# Interface swaps in a minibinder against an ASCH domain-containing protein

The target was an ASCH domain-containing protein from Enterobacterales.

Target sequence: MTYPEERFRIGKVLYVDEKIMKALSIVRPAGTQIANGLKRLEIRKWFPDVRSGEKILLIENENFLMEEGQQAVGEAVAIITLGDIREFKREDVLAACASYYEEGWLAWQIKTVQKIENAFSIRAARKLYDVDDSVLTSARLIKIW

Starting binder sequence: NKERRKEFKELVKAVKKTGKDEEKAKLVREFMKKNGYSDERAEAVIDYLKKGQYDQAYQAVFIEDQ

A model of the two together, with the target as the first chain:
């Protein structure tokens, strides 16, 4: 008599993604620029640990968070998905809404954008982190592209 | 890092004390060059500091930590 099947999956972590989604912390005005369809590339020095087509909640802060564990109140402005992650190039400056070019950065293609029409306050942490997707229960989404 | 943040705060104090834009630019270029930043990035920081846009200057110096 064998119960339950999960006992035979030792060493494999069960992922419960219908309650958890990724959030990305971004400093003003870059989040608003993405939400309005102006900024087509996000510029970072690290690769995002997300799957193809994974939705990311974009949380915009007045000032970015500098230290590990630092938290603030930010604003949820959009839900995005990413496309290609490639080398940032000088011809990308305009699409990135950047003030300068510098070698050694990655360009994260913004593939899809749903603007949160009723942007709302939410806890902000650094970089890419987990949030409860129930925060979107009352969100009104507008497809930008 | 903590050391570069402290150094940048001292730079801002020094920039605020000088009345001459050329001296402000000199101070900022020395800091940016010492810390390995590109010339274009340094000029952006100089422009922010000349305009009193200290938060934008700070962000331009520490954006890698985002």
């Amino acid at each position: 008599m064998t119960y339950p099947e999960e006992r035979f999956r030792i060493g494999k972590v069960l992922y419960v993604d219908e309650k958890i989604m990724k959030a990305l912390s971004i400093v003003r005005p870059a989040g608003t620029q993405i939400a309005n369809g102006l900024k087509r590339l996000e510029i970072r020095k690290w690769f995002p640990d997300v799957r193809s087509g994974e939705k990311i909640l974009l949380i915009e802060n007045e000032n970015f968070l500098m230290e590990e564990g630092q938290q603030a109140v930010g604003e949820a402005v959009a839900i995005i998905t990413l496309g290609d992650i490639r080398e940032f190039k000088r011809e990308d400056v305009l699409a990135a809404c950047a003030s300068y070019y510098e070698e050694g950065w990655l360009a994260w293609q913004i593939k899809t954008v749903q603007k949160i029409e009723n942007a709302f306050s939410i806890r902000a942490a650094r970089k890419l982190y987990d949030v409860d997707d129930s925060v979107l229960t009352s969100a009104r989404l507008i497809k930008i592209w | 890092n903590k050391e570069r943040r402290k150094e940048f705060k001292e730079l801002v104090k020094a920039v605020k004390k000088t009345g001459k834009d050329e001296e402000k630019a000199k101070l900022v270029r020395e800091f940016m060059k010492k810390n390995g930043y590109s010339d274009e990035r340094a000029e952006a920081v100089i422009d922010y500091l000349k305009k009193g846009q200290y938060d934008q200057a700070y962000q331009a110096v520490f954006i890698e930590d985002q």

All structures, and all judgments of whether binding rose, fell or held, were computed rather than measured.

## Binder helix 4 near target M66

The first step swapped D to W at binder position 65 and was predicted to render the binder far less potent than the starting design, which served as the template. D65, in helix 4, had rested against target M66 and hydrogen-bonded through its backbone to target R126. The variant could not be placed reliably on the target, possibly because the indole ring was too bulky for this site.

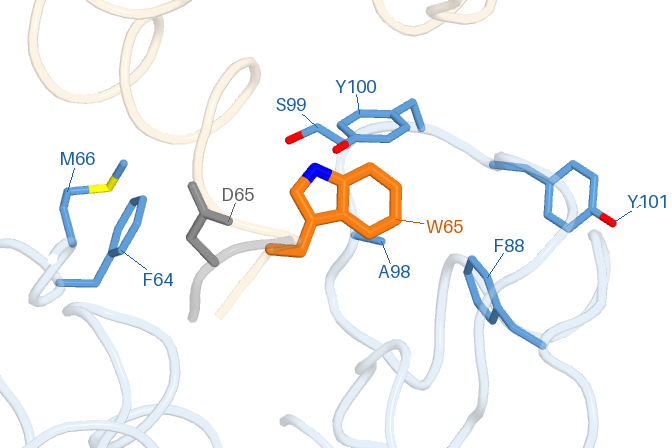
D to W at position 65, overlaid on the earlier pose, with the old side chain in gray, the new one in orange and target residues, including F64 and M66, in blue. Here and below, any dashes link polar atoms that lie close in one sampled model; the text goes by what most predictions agree on, which may be fewer bonds.

For the variant combining Q to Y at position 59 with D to W at position 65, expected binding was far weaker than the template's. Binder Q59 had lain against target V27 and F64, but no dependable arrangement emerged with the two aromatic replacements. Because W65 alone had already had this effect, the step revealed little about tyrosine at position 59.

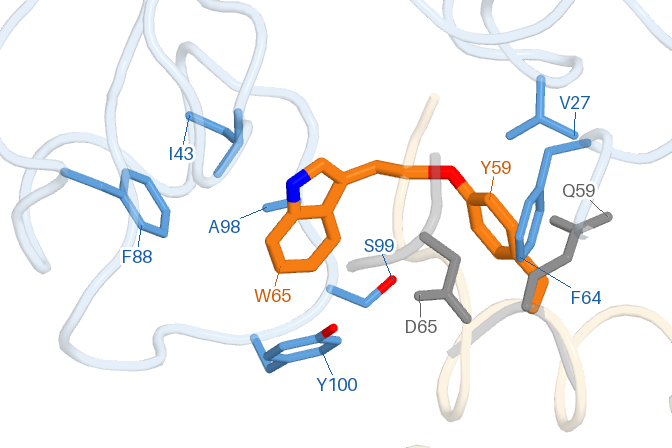
Q to Y at position 59 and D to W at position 65, overlaid on the earlier pose, with target residues including V27, F64 and Y100.

## Contacts with target S99 and M66

For Y to K at position 48, the computed binding verdict was favorable, and the variant became the template. Both side chains hydrogen-bonded from helix 3 to target S99. Elsewhere, binder E40 gained contact with target Y100, while the backbone of binder S38 lost its hydrogen bond to target E102. A flexible lysine may have let the helix settle more comfortably than the rigid ring had allowed.

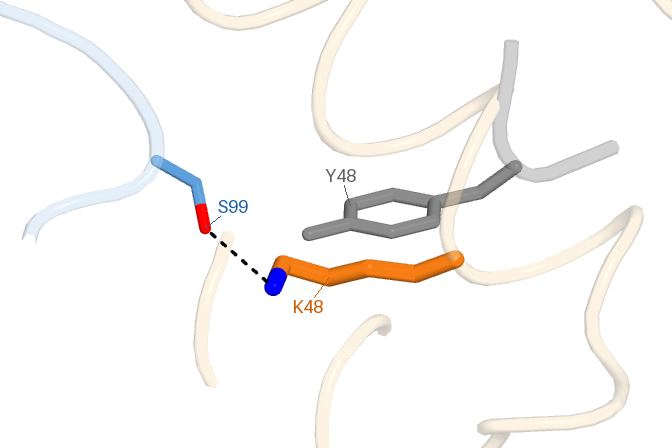
Y to K at position 48, beside target S99.

Swapping T to A at position 18 together with D to L at position 65 was predicted to make the binder more potent than the template, and both swaps were carried forward. Position 18, in a loop, had no lasting target contact in either form. L65 kept the backbone hydrogen bond to target R126 and packed against target M66, which D65 had no longer done in the template. Binder S38 lost a hydrogen bond to target E102. Leucine plausibly offered methionine a nonpolar partner without the bulk of tryptophan, although neither swap was tested alone.

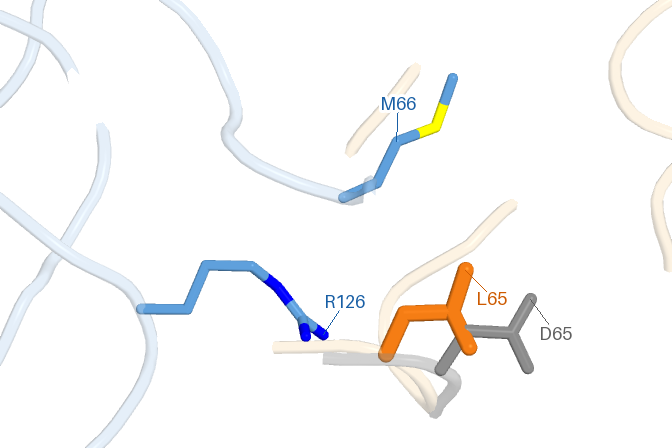
D to L at position 65, with target M66 and R126.

## The target loop around F64

With Q to A at position 59, binding was expected to be weaker than the template's. Binder Q59 had reached both V27 and F64 of the target, whereas alanine touched only F64. Binder L65 also lost contact with target M66. A methyl group was probably too short to cover this nonpolar patch.

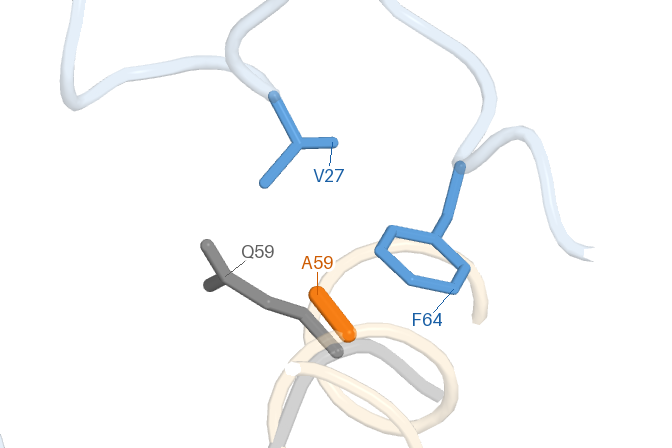
Q to A at position 59, with target V27 and F64.

The predicted verdict on Y to I at position 58 was strongly unfavorable. Binder Y58 had lain against target F64 and M66, and the isoleucine variant had no well-defined binding mode. Hydrophobicity alone appeared insufficient, perhaps because a short, branched side chain could not reproduce the reach and flat face of the ring.

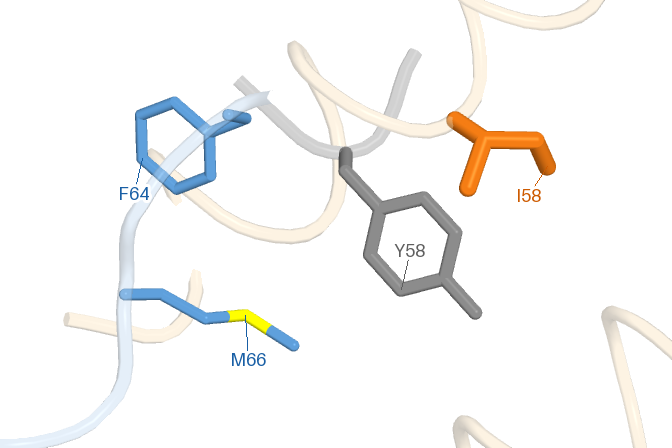
Y to I at position 58, overlaid on the earlier pose, with target F64 and M66.

Swapping Y to E at position 58 was modelled as leaving the binder far less potent than the template. Again, no reliable placement was found. Glutamate removed the ring and offered a charge to the nonpolar target residues F64 and M66. Together, the two swaps suggested that this site depended on the aromatic surface of tyrosine.

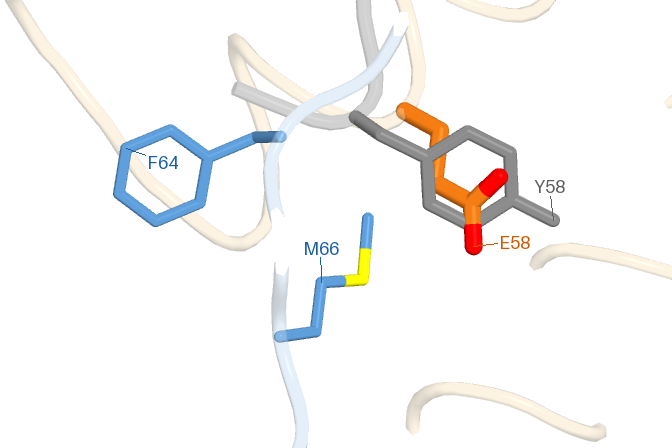
Y to E at position 58, with target F64 and M66.

For K to I at position 9, predicted binding was far weaker than the template's. Neither residue made persistent contact with the target from this position in helix 1. Nevertheless, binder D55 and Q56 lost their hydrogen bonds to the backbones of target F64 and R28, respectively. The contacts did not explain how the swap caused these losses in another helix.

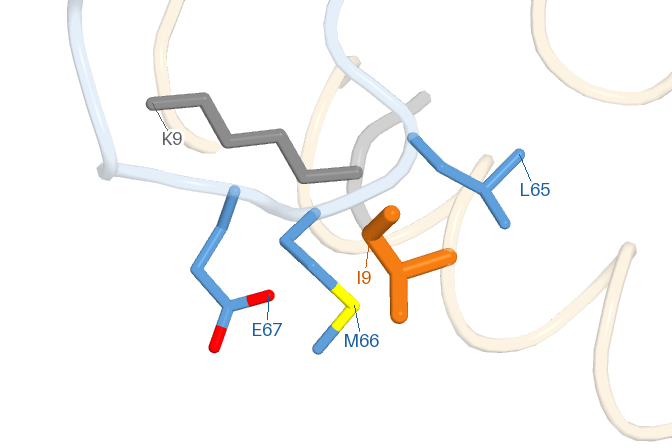
K to I at position 9, with target L65, M66 and E67.

For F to Y at position 62, the computed verdict was strongly unfavorable. Binder F62 had leaned on target M66, whereas tyrosine met target F64 instead. Binder L65 also came away from target M66, and binder D55 lost its hydrogen bond to the backbone of target F64, although binder S38 regained hydrogen bonding to target E102. The added hydroxyl may have suited the nonpolar surroundings poorly and displaced the ring.

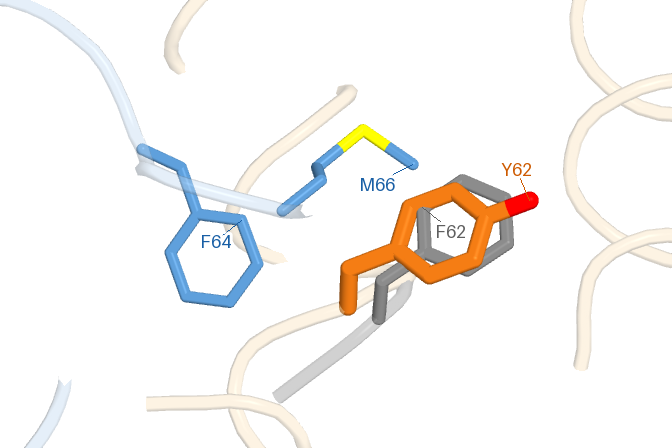
F to Y at position 62, with target F64 and M66.

Swapping D to Q at position 55 was predicted to render the binder more potent, and this variant became the template. Like aspartate, glutamine rested against target N63 and hydrogen-bonded to the backbone of target F64. It gave up the hydrogen bond to target N63, however, and binder R5 stopped packing against target M66. The contacts therefore did not explain the gain, though a neutral amide may have been less costly than a carboxylate to withdraw from water.

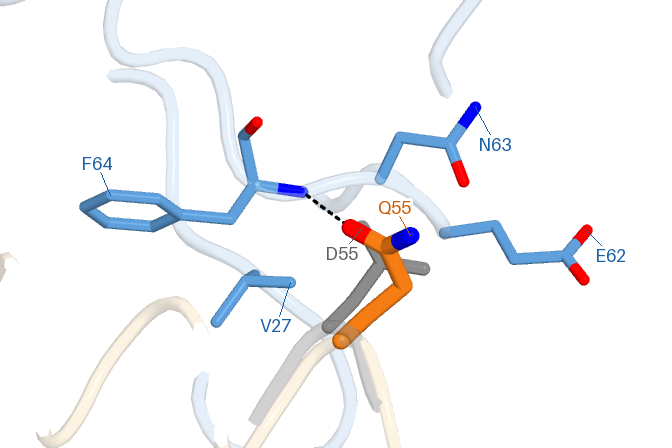
D to Q at position 55, with target V27, E62, N63 and F64.

## The binder's C-terminus

With Q to H at position 66, binding was expected to be far weaker than the template's. Binder Q66 had hydrogen-bonded to target E42, lain against target R44 and F64, and bonded through its backbone to target W46. Histidine instead met target A30 and K39, with a backbone hydrogen bond to target S99. The whole binder shifted, forming new contacts but separating its Q55 and Q56 from their partners, target N63, F64 and R28. The rigid imidazole probably could not match the hydrogen-bonding geometry of glutamine.

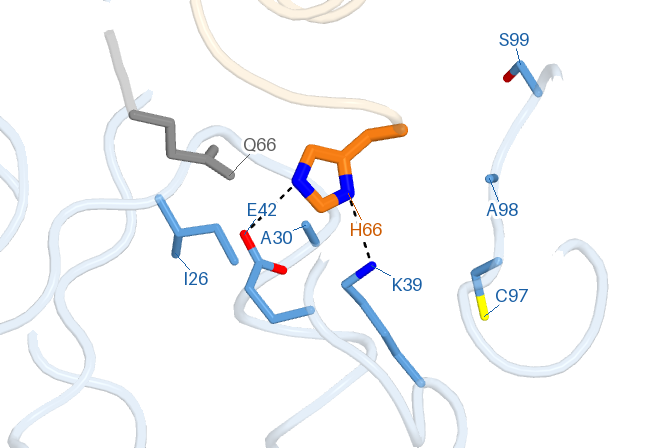
Q to H at position 66, with the old binder overlaid on the new pose and target residues including A30, K39, E42 and S99.

## The target surface around Y100 and W105

The modelled verdict on E to L at position 40 was strongly unfavorable. Binder E40, in helix 3, had formed a salt bridge with target R90, rested against target Y100 and hydrogen-bonded to the backbone of target Y101. Leucine could supply neither polar interaction, and the variant's position on the target was uncertain.

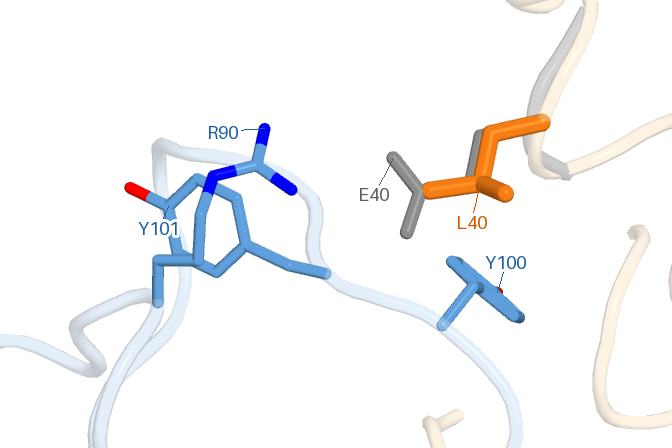
E to L at position 40, with target R90, Y100 and Y101.

Swapping R to M at position 41 together with I to W at position 63 was predicted to leave the binder far less potent than the template. Methionine kept contact with target Y100 but replaced the salt bridge to target E102 with simple packing. Tryptophan kept contact with target W105 and added target K45, while binder E64 moved away from target E102 and W105. The lost charge pair, crowding by the indole, or both could have been responsible.

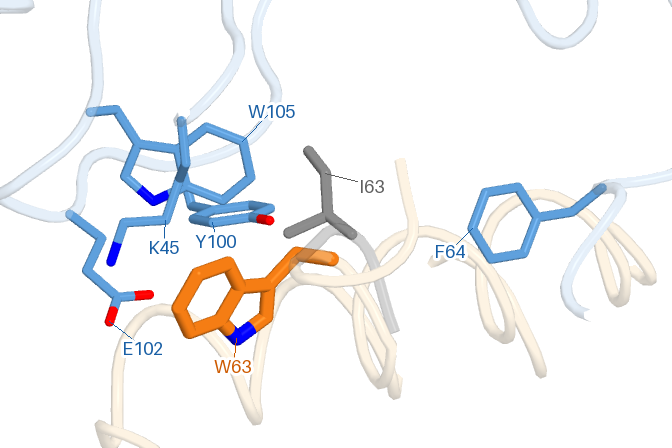
I to W at position 63, with target residues including K45, E102 and W105.

For E to Q at position 40, expected binding was far weaker than the template's. Glutamine still touched target Y100 but lost the salt bridge to target R90 and the hydrogen bond to the backbone of target Y101. Binder A44 also lost contact with target S99. Since glutamine nearly matches glutamate in shape, this step and the leucine swap both pointed to a need for the carboxylate.

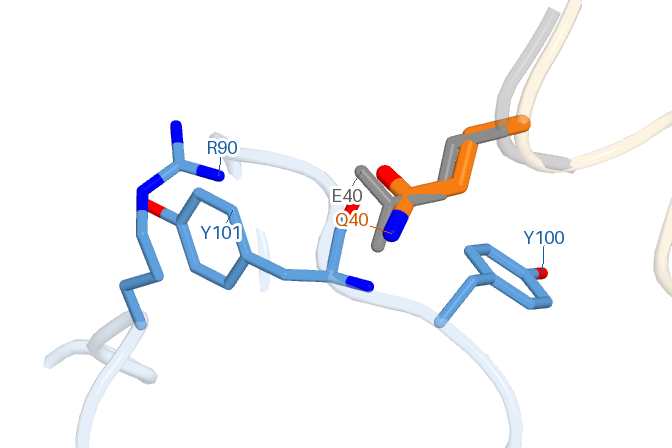
E to Q at position 40, with target R90, Y100 and Y101.

For E to P at position 64, the predicted verdict was strongly unfavorable. Binder E64 had rested on target W105, close to the like charge of target E102. Proline met target F64 instead as the binder moved, breaking the salt bridge from binder R41 to target E102 and the hydrogen bond from binder K48 to target S99. Lacking a backbone amide hydrogen, proline may have distorted the end of helix 4 enough to outweigh any relief of repulsion.

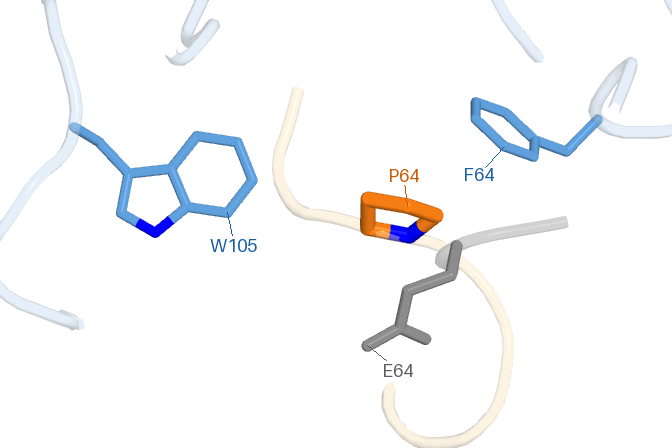
E to P at position 64, with the old binder overlaid on the new pose and target F64 and W105.

Swapping A to I at position 44 was predicted to make the binder far less potent than the template. Binder A44, in helix 3, had fitted against target S99 and Y100, and the variant yielded no trustworthy complex. The helix probably approached the target too closely here to admit a larger, branched residue.

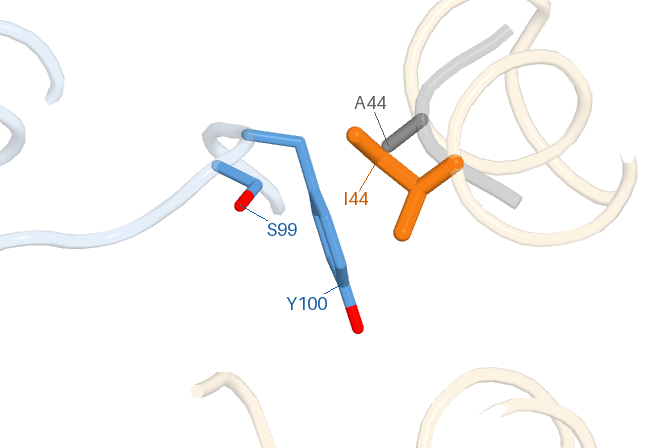
A to I at position 44, with target S99 and Y100.

With A to F at position 60 and E to V at position 64, computed binding was far weaker than the template's. Binder A60 had only grazed target Y100, while binder E64 had lain against target W105. The variant could not be positioned with any certainty. Phenylalanine may have lacked room, or valine may have weakened the helix, but the two effects were not separated.

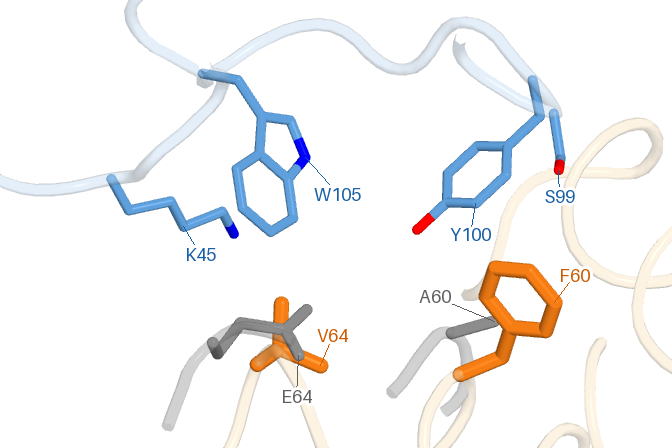
A to F at position 60 and E to V at position 64, with target K45, S99, Y100 and W105.

## The interface as a whole

The best design carried Y to K at position 48, T to A at position 18, D to L at position 65 and D to Q at position 55. It was predicted to bind far better than the starting design, and its interface was modelled with confidence.

Final binder sequence: NKERRKEFKELVKAVKKAGKDEEKAKLVREFMKKNGYSDERAEAVIDKLKKGQYQQAYQAVFIELQ

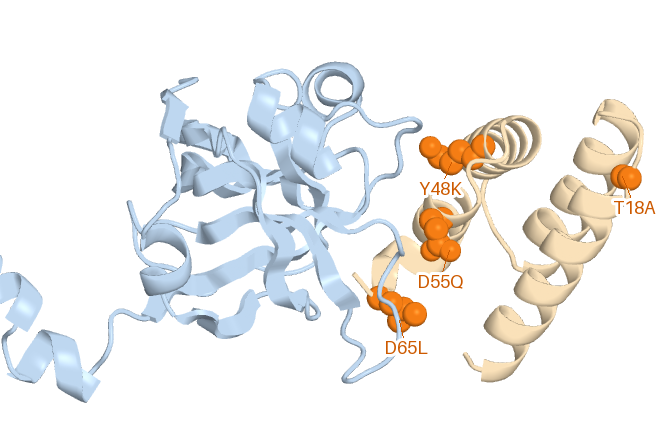
The final complex, with the target in pale blue, the binder in pale orange and the side chains that differ from the start as orange spheres.

On binder helix 3, the predictions favored glutamate at position 40 for target R90 and Y101, a small residue at 44 against target S99 and Y100, and lysine over tyrosine at 48. Arginine at 41 paired with target E102, though its contribution was not isolated.

On binder helix 4, they favored covering target V27, F64 and M66 with tyrosine at 58, glutamine at 59, phenylalanine at 62 and probably leucine at 65. Glutamine was preferred on either side, at 55 beside target N63 and at the terminal position 66 beside target E42.

The predictions disfavored neutralizing binder position 40, enlarging 44, removing the ring at 58, shortening 59 and adding a hydroxyl at 62. They also argued against proline at 64, tryptophan at 65, histidine at 66 and, despite its lack of steady target contact, isoleucine at 9.